The target is a DUF3768 domain-containing protein from uncultured Tateyamaria sp.

Target sequence: MPDKATQIIQDANDRFRRGEPGILGQIVLTLGIAGTLEETGGAPLDVIAIVQAFDTFTEDDGPYGTHEFGSFQFAGEACFWKIDLYDNRLECGSPEATDLSKTTRVLTIMLASEY

Starting minibinder sequence: HRFLLGGRRRLTAYVRHRGRVYRVDVDADAGVLTVREVEEAEAGGYVPPAILAGVPANVELPLDDFESVEFLLPVDPADPSRLVPIAHVRLRPR

Backbone model:
């Protein structure tokens, strides 16, 4: 059974990934993903929608159960997404991962070959 | 070391950190990264926030000093259907 801190972080990660308001953060794509979108005539929302709908977490996606990493397929490419939790100045890790007011998230979507 | 350059040997990006704008240049052939503070007008548009993990401005550093250098494309929060035109640089020193 995950502890309370893990459940708080997992809930915030899921809400942020799904695009819910009230969670500080930003979404970024790698140049590899941008290249795939250009080659296939796609738009950023195409890959973002897949990550928003992601629900197939396994132990291979992270050891702590916080829903901070996942693997998926897009346009025939193996891809990853990950959430990093930073302080609000984006200088180092969050001083308290369970405190949304002190935490800024960055969701990165990338090719598996880039990770 | 992980350098997400999209197959390019030279890249330039503009990033915002602590209210200031920086130009980040990577030259993969020379193996160097340059960071210098610039005026916001040089960037010509939206400048996304960056993670500059303790790298001081106005420096030239070997790429080997970093675990990874990532040129990223922030999604425009006002229009998620398109990419922001300025790459987001994330620096993670060892």
């Amino acid at each position: 059974m995950p502890d309370k801190a893990t459940q708080i972080i997992q809930d915030a990660n899921d809400r942020f990934r799904r695009g819910e308001p009230g969670i500080l953060g930003q979404i970024v794509l790698t140049l590899g993903i941008a290249g795939t979108l250009e080659e296939t005539g796609g738009a950023p929302l195409d890959v973002i929608a897949i990550v928003q709908a992601f629900d197939t977490f396994t132990e291979d996606d992270g050891p702590y159960g916080t829903h901070e990493f996942g693997s998926f397929q897009f346009a025939g490419e193996a891809c990853f997404w990950k959430i990093d939790l930073y302080d609000n100045r984006l200088e180092c890790g969050s001083p308290e991962a369970t405190d949304l007011s002190k935490t800024t998230r960055v969701l990165t979507i990338m090719l598996a070959s880039e990770y | 070391h992980r350098f997400l350059l999209g197959g390019r040997r030279r890249l330039t990006a503009y990033v915002r950190h602590r209210g200031r704008v920086y130009r980040v240049d990577v030259d993969a052939d020379a193996g160097v990264l340059t960071v210098r503070e610039v005026e916001e007008a040089e960037a010509g548009g939206y400048v996304p926030p960056a993670i500059l993990a303790g790298v001081p401005a106005n420096v030239e550093l070997p790429l080997d000093d970093f675990e990874s250098v990532e040129f990223l494309l922030p999604v425009d929060p006002a229009d998620p259907s398109r990419l922001v035109p300025i790459a987001h640089v994330r620096l993670r020193p060892r």

All structures and outcomes described here are computed predictions, and none has been checked by experiment.

## Variant 1: L73A

Following L73A, the binder is predicted to bind far less tightly than the starting design, which remains the baseline. Binder Leu73, on strand 6, forms a backbone hydrogen bond with target Leu29 and packs against target Leu31. With alanine there, no reliable bound arrangement emerges. Alanine can make the same backbone bond, so the larger hydrophobic side chain probably helps hold the strand in place.

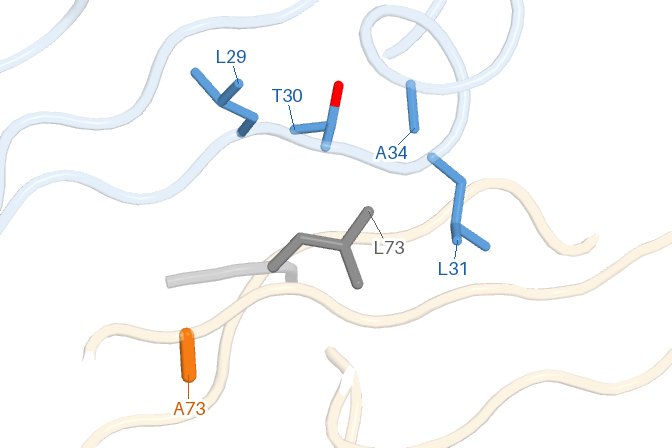
L73A, with the old side chain in gray, the new one in orange, and target Leu29, Thr30, Leu31 and Ala34 in blue. Dashes in these pictures mark polar contacts in a single prediction; the text counts only contacts that most of the models share.

## Variant 2: L4V

L4V on the binder leaves predicted binding about level with the baseline and is not kept. Leu4, on strand 1, rests against target Glu114, whereas the shorter valine finds no consistent partner. Binder Val75 also loses its packing with target Leu29. Neither contact appears essential.

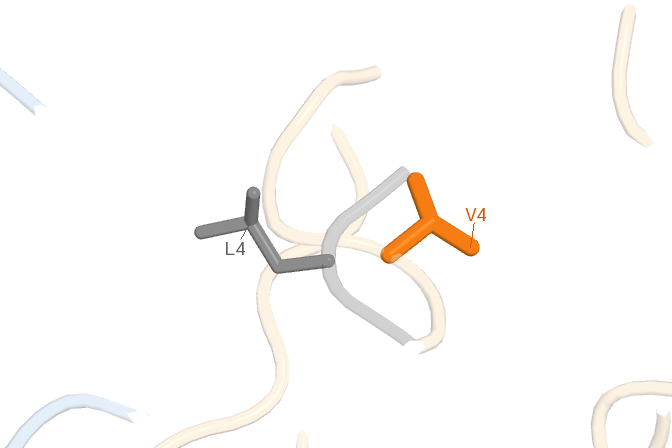
L4V, with the old binder superimposed on the new pose and no target residue near enough to draw.

## Variant 3: V75L

With V75L, modelled binding rises sharply, and this variant becomes the baseline. On binder strand 6, Val75 makes a backbone hydrogen bond with target Ile27 and packs against Ile27, Leu29 and Ile48. Leucine keeps only the Ile48 contact but reaches target Pro44.

Elsewhere, binder Leu73 gains packing with target Leu29, while binder Arg2 leaves target Tyr115 and binder Arg90 loses its salt bridge to target Asp84 and hydrogen bond to Thr108. A better hydrophobic fit against the target helix bearing Pro44 and Ile48 may outweigh these losses.

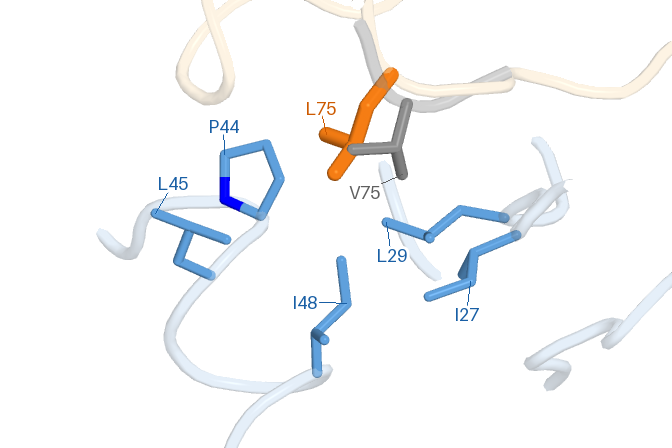
V75L with target Ile27, Leu29, Pro44, Leu45 and Ile48.

## Variant 4: G6Y

The predicted result of G6Y is much poorer binding, and the edit is dropped. Gly6, in a binder loop, only grazes target Leu31, while tyrosine packs against Leu31, Gly32 and Gly35. The added contacts do not explain the decline. The loop may need a backbone shape that glycine adopts more easily.

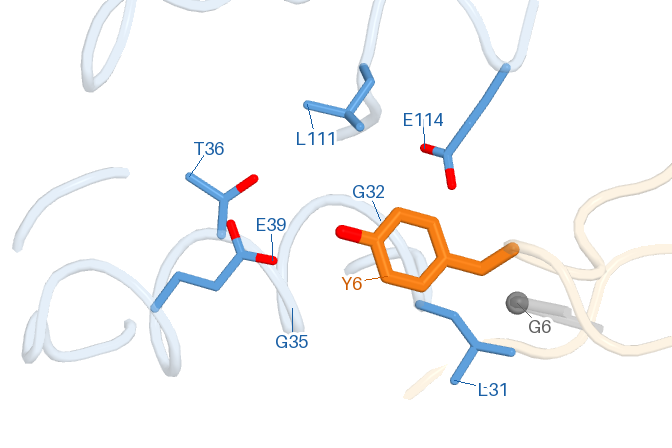
G6Y with nearby target residues, including Leu31, Gly32 and Gly35.

## Variant 5: A50P

The A50P interface is expected to be far worse than that of the baseline, which stays unchanged. Both alanine and proline at this binder loop position merely brush target Leu90. Nearby, binder Leu52 gains packing with target Tyr86 and a backbone hydrogen bond with Leu90, and binder Ala53 meets target Glu91.

On strand 6, however, binder Leu73, Pro74 and Leu75 lose packing with target Leu29, Val28 and Pro44, respectively. Proline may reshape the loop in a way that costs the strand its fit.

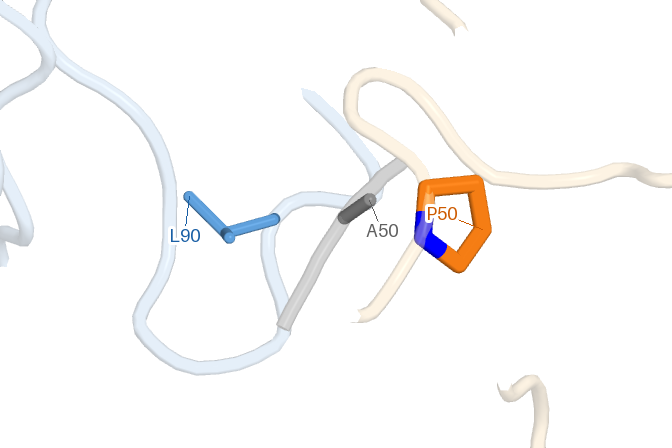
A50P beside target Leu90.

## Variant 6: L5F

Following L5F, the binder is predicted to bind more tightly, and the edit joins V75L in the baseline. This loop residue makes only marginal contact with target Leu31 before and after, so its own contacts do not explain the gain. The effect may be indirect: binder Arg2 regains packing with target Tyr115, and binder Arg90 forms a hydrogen bond to the backbone of target Glu91.

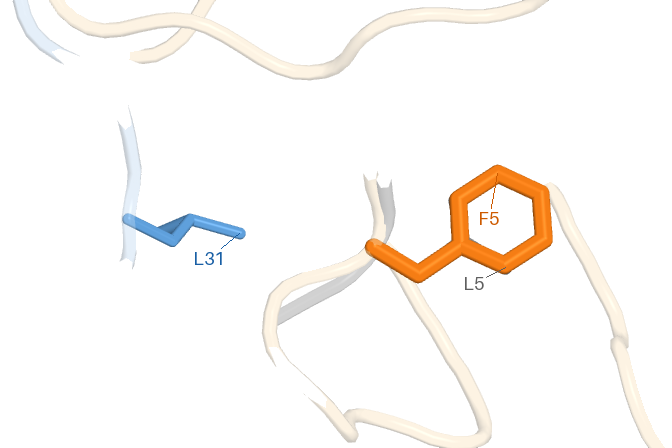
L5F beside target Leu31.

## Variant 7: L73F

L73F on the binder takes predicted binding far below the baseline and is discarded. Phenylalanine preserves the backbone bond to target Leu29 and the packing with Leu31, but trades packing against Leu29 for Thr30 and Ala34. Binder Leu75 gains a backbone bond to target Ile27.

Hydrogen bonds disappear between binder Arg2 and target Glu114, and from binder Pro49 and His88 to target Gln26. Together with L73A, this suggests a site sized for leucine, where a bulky ring disturbs contacts further away.

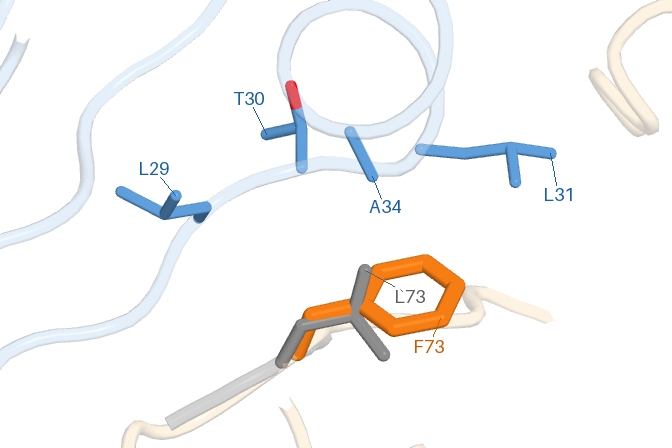
L73F with target Leu29, Thr30, Leu31 and Ala34.

## Variant 8: A50F

With A50F, modelled binding drops, and the baseline stands. Where alanine only skims target Leu90, phenylalanine packs against target Val106, and binder His17 gains contact with target Glu91. Binder His88 and Arg90, however, lose their hydrogen bonds to target Gln26 and the Glu91 backbone, respectively. Accommodating the ring seems to cost more than its packing returns.

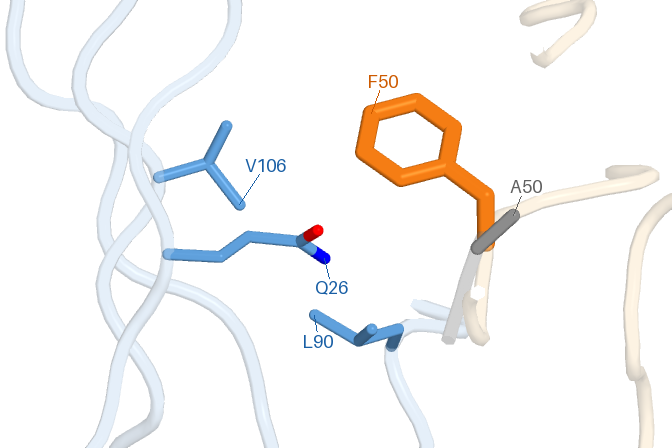
A50F with target Gln26, Leu90 and Val106.

## Variant 9: P74A

The predicted result of P74A is improved binding, and the edit enters the baseline alongside V75L and L5F. Pro74, on binder strand 6, packs against target Val28, while alanine only lightly touches Ile27 and Val28. Neighbouring binder Leu75 gains both packing and a backbone hydrogen bond with target Ile27, and binder Leu11 meets target Leu31.

Binder Arg2, Leu73 and Leu75 give up packing with target Tyr115, Leu29 and Pro44, respectively. Proline fits poorly in regular strands, so removing it plausibly lets strand 6 pair better with the target strand.

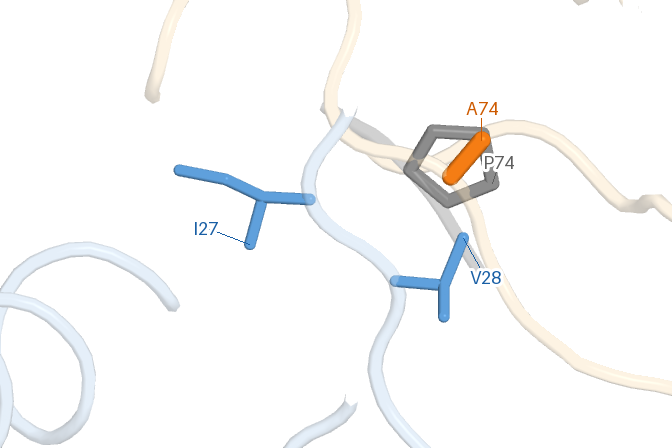
P74A with target Ile27 and Val28.

## Variant 10: R18H

The R18H interface is expected to be about as good as that of the baseline, which is retained. In a binder loop, Arg18 packs and forms a salt bridge with target Glu91 but lies near the like charge of target Arg89. Histidine packs against and hydrogen bonds to both, while binder Ile86 loses contact with target Val28. The new bonds and reduced repulsion may offset the lost salt bridge.

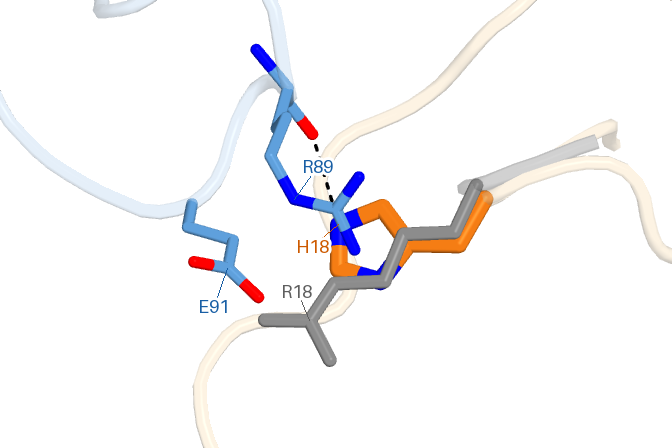
R18H with target Arg89 and Glu91.

## Variant 11: I51L

Following I51L, the binder is predicted to bind about as tightly as the baseline, so isoleucine stays. Both side chains at this loop position pack against target Tyr86 and Leu90, and leucine also reaches Glu91. Binder His88 gains packing with target Val106, while binder Arg90 loses its hydrogen bond to target Tyr86. This hydrophobic patch appears to accept either shape.

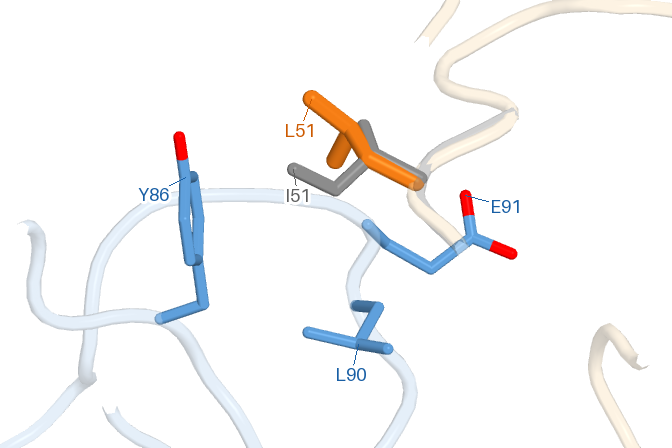
I51L with target Tyr86, Leu90 and Glu91.

## Variant 12: R8F

R8F on the binder leaves predicted binding essentially flat and is not adopted. Loop residue Arg8 hardly reaches target Leu31, whereas phenylalanine packs against it. Binder Leu4 and Ile86 lose contact with target Thr30 and Val28, respectively, which may cancel any benefit from the ring.

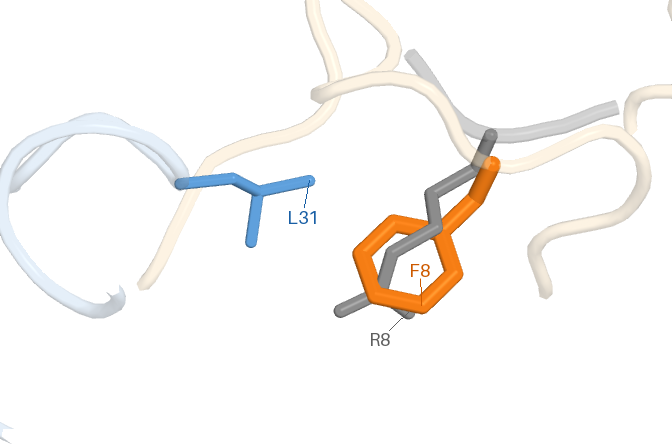
R8F beside target Leu31.

## Variant 13: R18K

With R18K, modelled binding holds steady, and the baseline keeps arginine. Lysine reproduces the packing and salt bridge with target Glu91, as well as the unfavorable closeness to target Arg89. The two long, positively charged side chains appear interchangeable here.

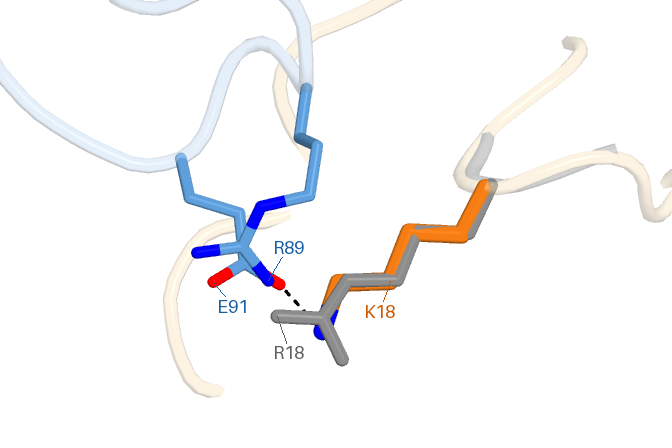
R18K with target Arg89 and Glu91.

## Variant 14: A74L

The predicted result of A74L is largely unaffected binding, and alanine stays. Leucine replaces alanine's glancing contacts with packing against target Gln26 and Val28. Binder Arg2 regains target Tyr115, but binder Leu4 and Ile86 lose target Thr30 and Val28, respectively. The similar outcomes suggest that avoiding proline matters more than side-chain size at this strand position.

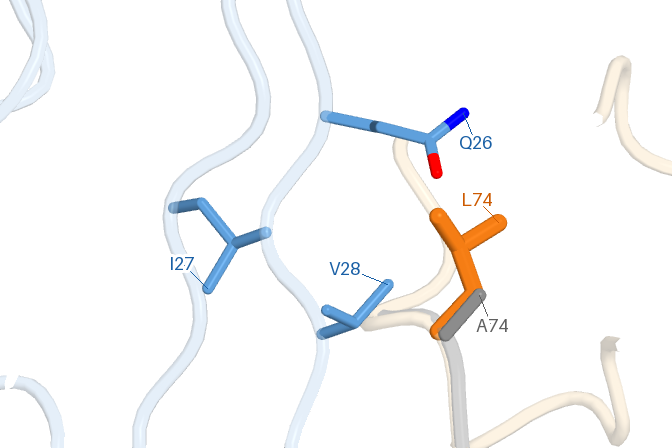
A74L with target Gln26, Ile27 and Val28.

## Variant 15: P80I

The P80I interface is expected to roughly match that of the baseline, and the edit is set aside. Either residue in this binder loop makes only faint contact with target Pro44 and Leu45, and no other contacts change. The position appears peripheral.

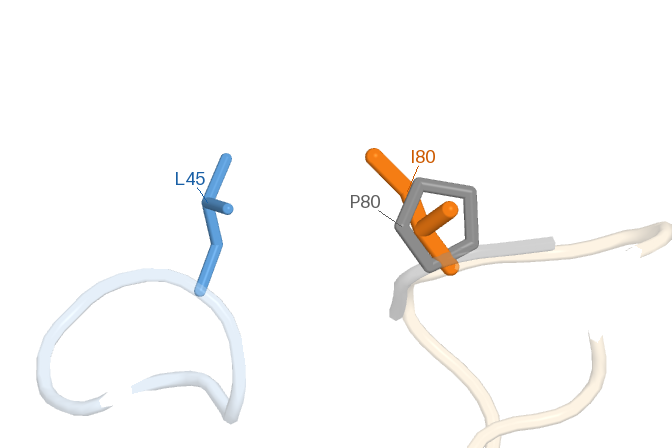
P80I beside target Leu45.

## Variant 16: A50F

Following A50F, now on a baseline containing P74A, the binder is predicted to bind far less tightly, and the edit is rejected. Alanine grazes target Leu90, and this time phenylalanine only grazes Arg89 and Leu90. Binder Leu11 and Arg18 lose packing with target Leu31 and Glu91, respectively, and the backbone of binder Pro49 loses its hydrogen bond to target Gln26. In both backgrounds a bond to Gln26 breaks, suggesting that the loop has little room for a ring.

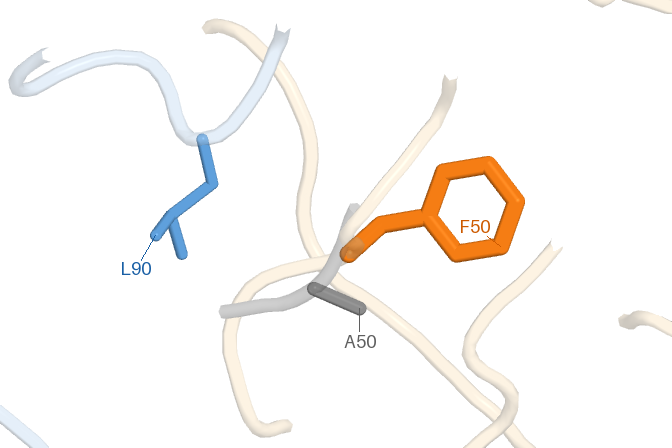
A50F beside target Leu90.

## Variant 17: L83I

L83I on the binder leaves predicted binding near the baseline and is not carried forward. Leu83, on strand 7, packs against target Leu29 and Pro44, while isoleucine retains only Pro44. Binder Ile86 also loses target Val28. The remaining hydrophobic contact seems sufficient.

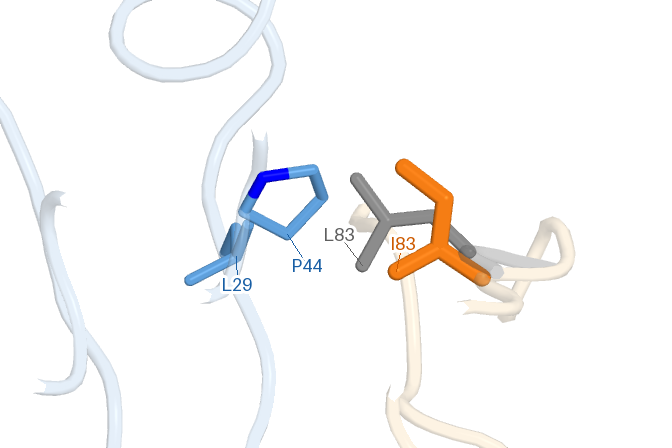
L83I with target Leu29 and Pro44.

## Variant 18: L83F

With L83F, modelled binding stays about the same, and leucine is retained. Phenylalanine keeps the contacts with target Leu29 and Pro44 and adds Ile48, which binder Leu75 loses. Binder Leu4 and Ile86 also lose target Thr30 and Val28, respectively. The ring appears to redistribute packing without improving it.

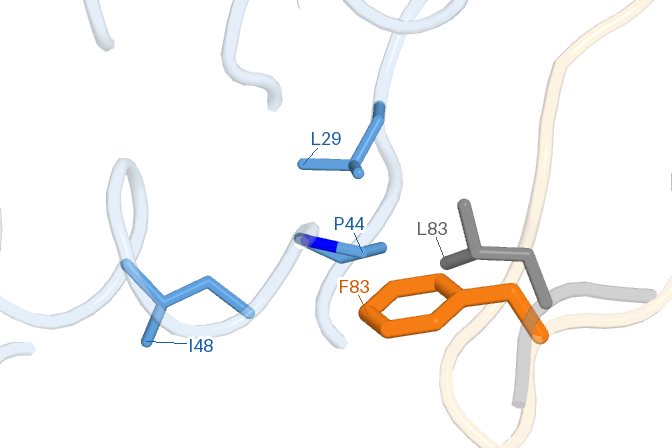
L83F with target Leu29, Pro44 and Ile48.

## Final design

The best design is variant 9, which combines L5F, P74A and V75L. It is predicted to bind far better than the starting design, and its interface is modelled with confidence.

Final sequence: HRFLFGGRRRLTAYVRHRGRVYRVDVDADAGVLTVREVEEAEAGGYVPPAILAGVPANVELPLDDFESVEFLLALDPADPSRLVPIAHVRLRPR

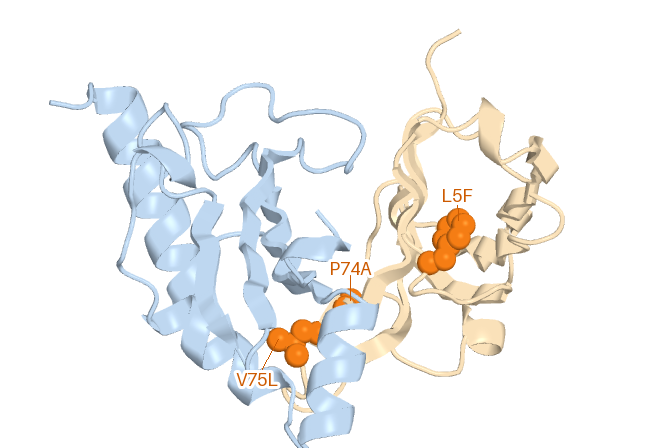
The final complex, with the target in pale blue, the binder in pale orange and the side chains changed by L5F, P74A and V75L as orange spheres.

## What the target wants from a binder

The predictions favor a binder strand that pairs with the target backbone at Ile27 and Leu29, supported by hydrophobic side chains of suitable size. Binder position 73 favors leucine against target Leu31, and position 75 favors leucine over valine against target Ile48. Between them, either alanine or leucine serves.

Around this core, binder position 83 accepts leucine, isoleucine or phenylalanine against target Pro44, and position 51 accepts isoleucine or leucine against target Tyr86 and Leu90. Binder position 18 can engage target Glu91 with arginine, lysine or histidine. Phenylalanine is favored over leucine at binder position 5, though it makes little direct contact.

On the binder, the predictions argue against alanine or phenylalanine at 73, proline at 74, tyrosine in place of Gly6, and proline or phenylalanine in place of Ala50. They favor leaving those two loop residues small, even where a larger side chain would touch more of the target.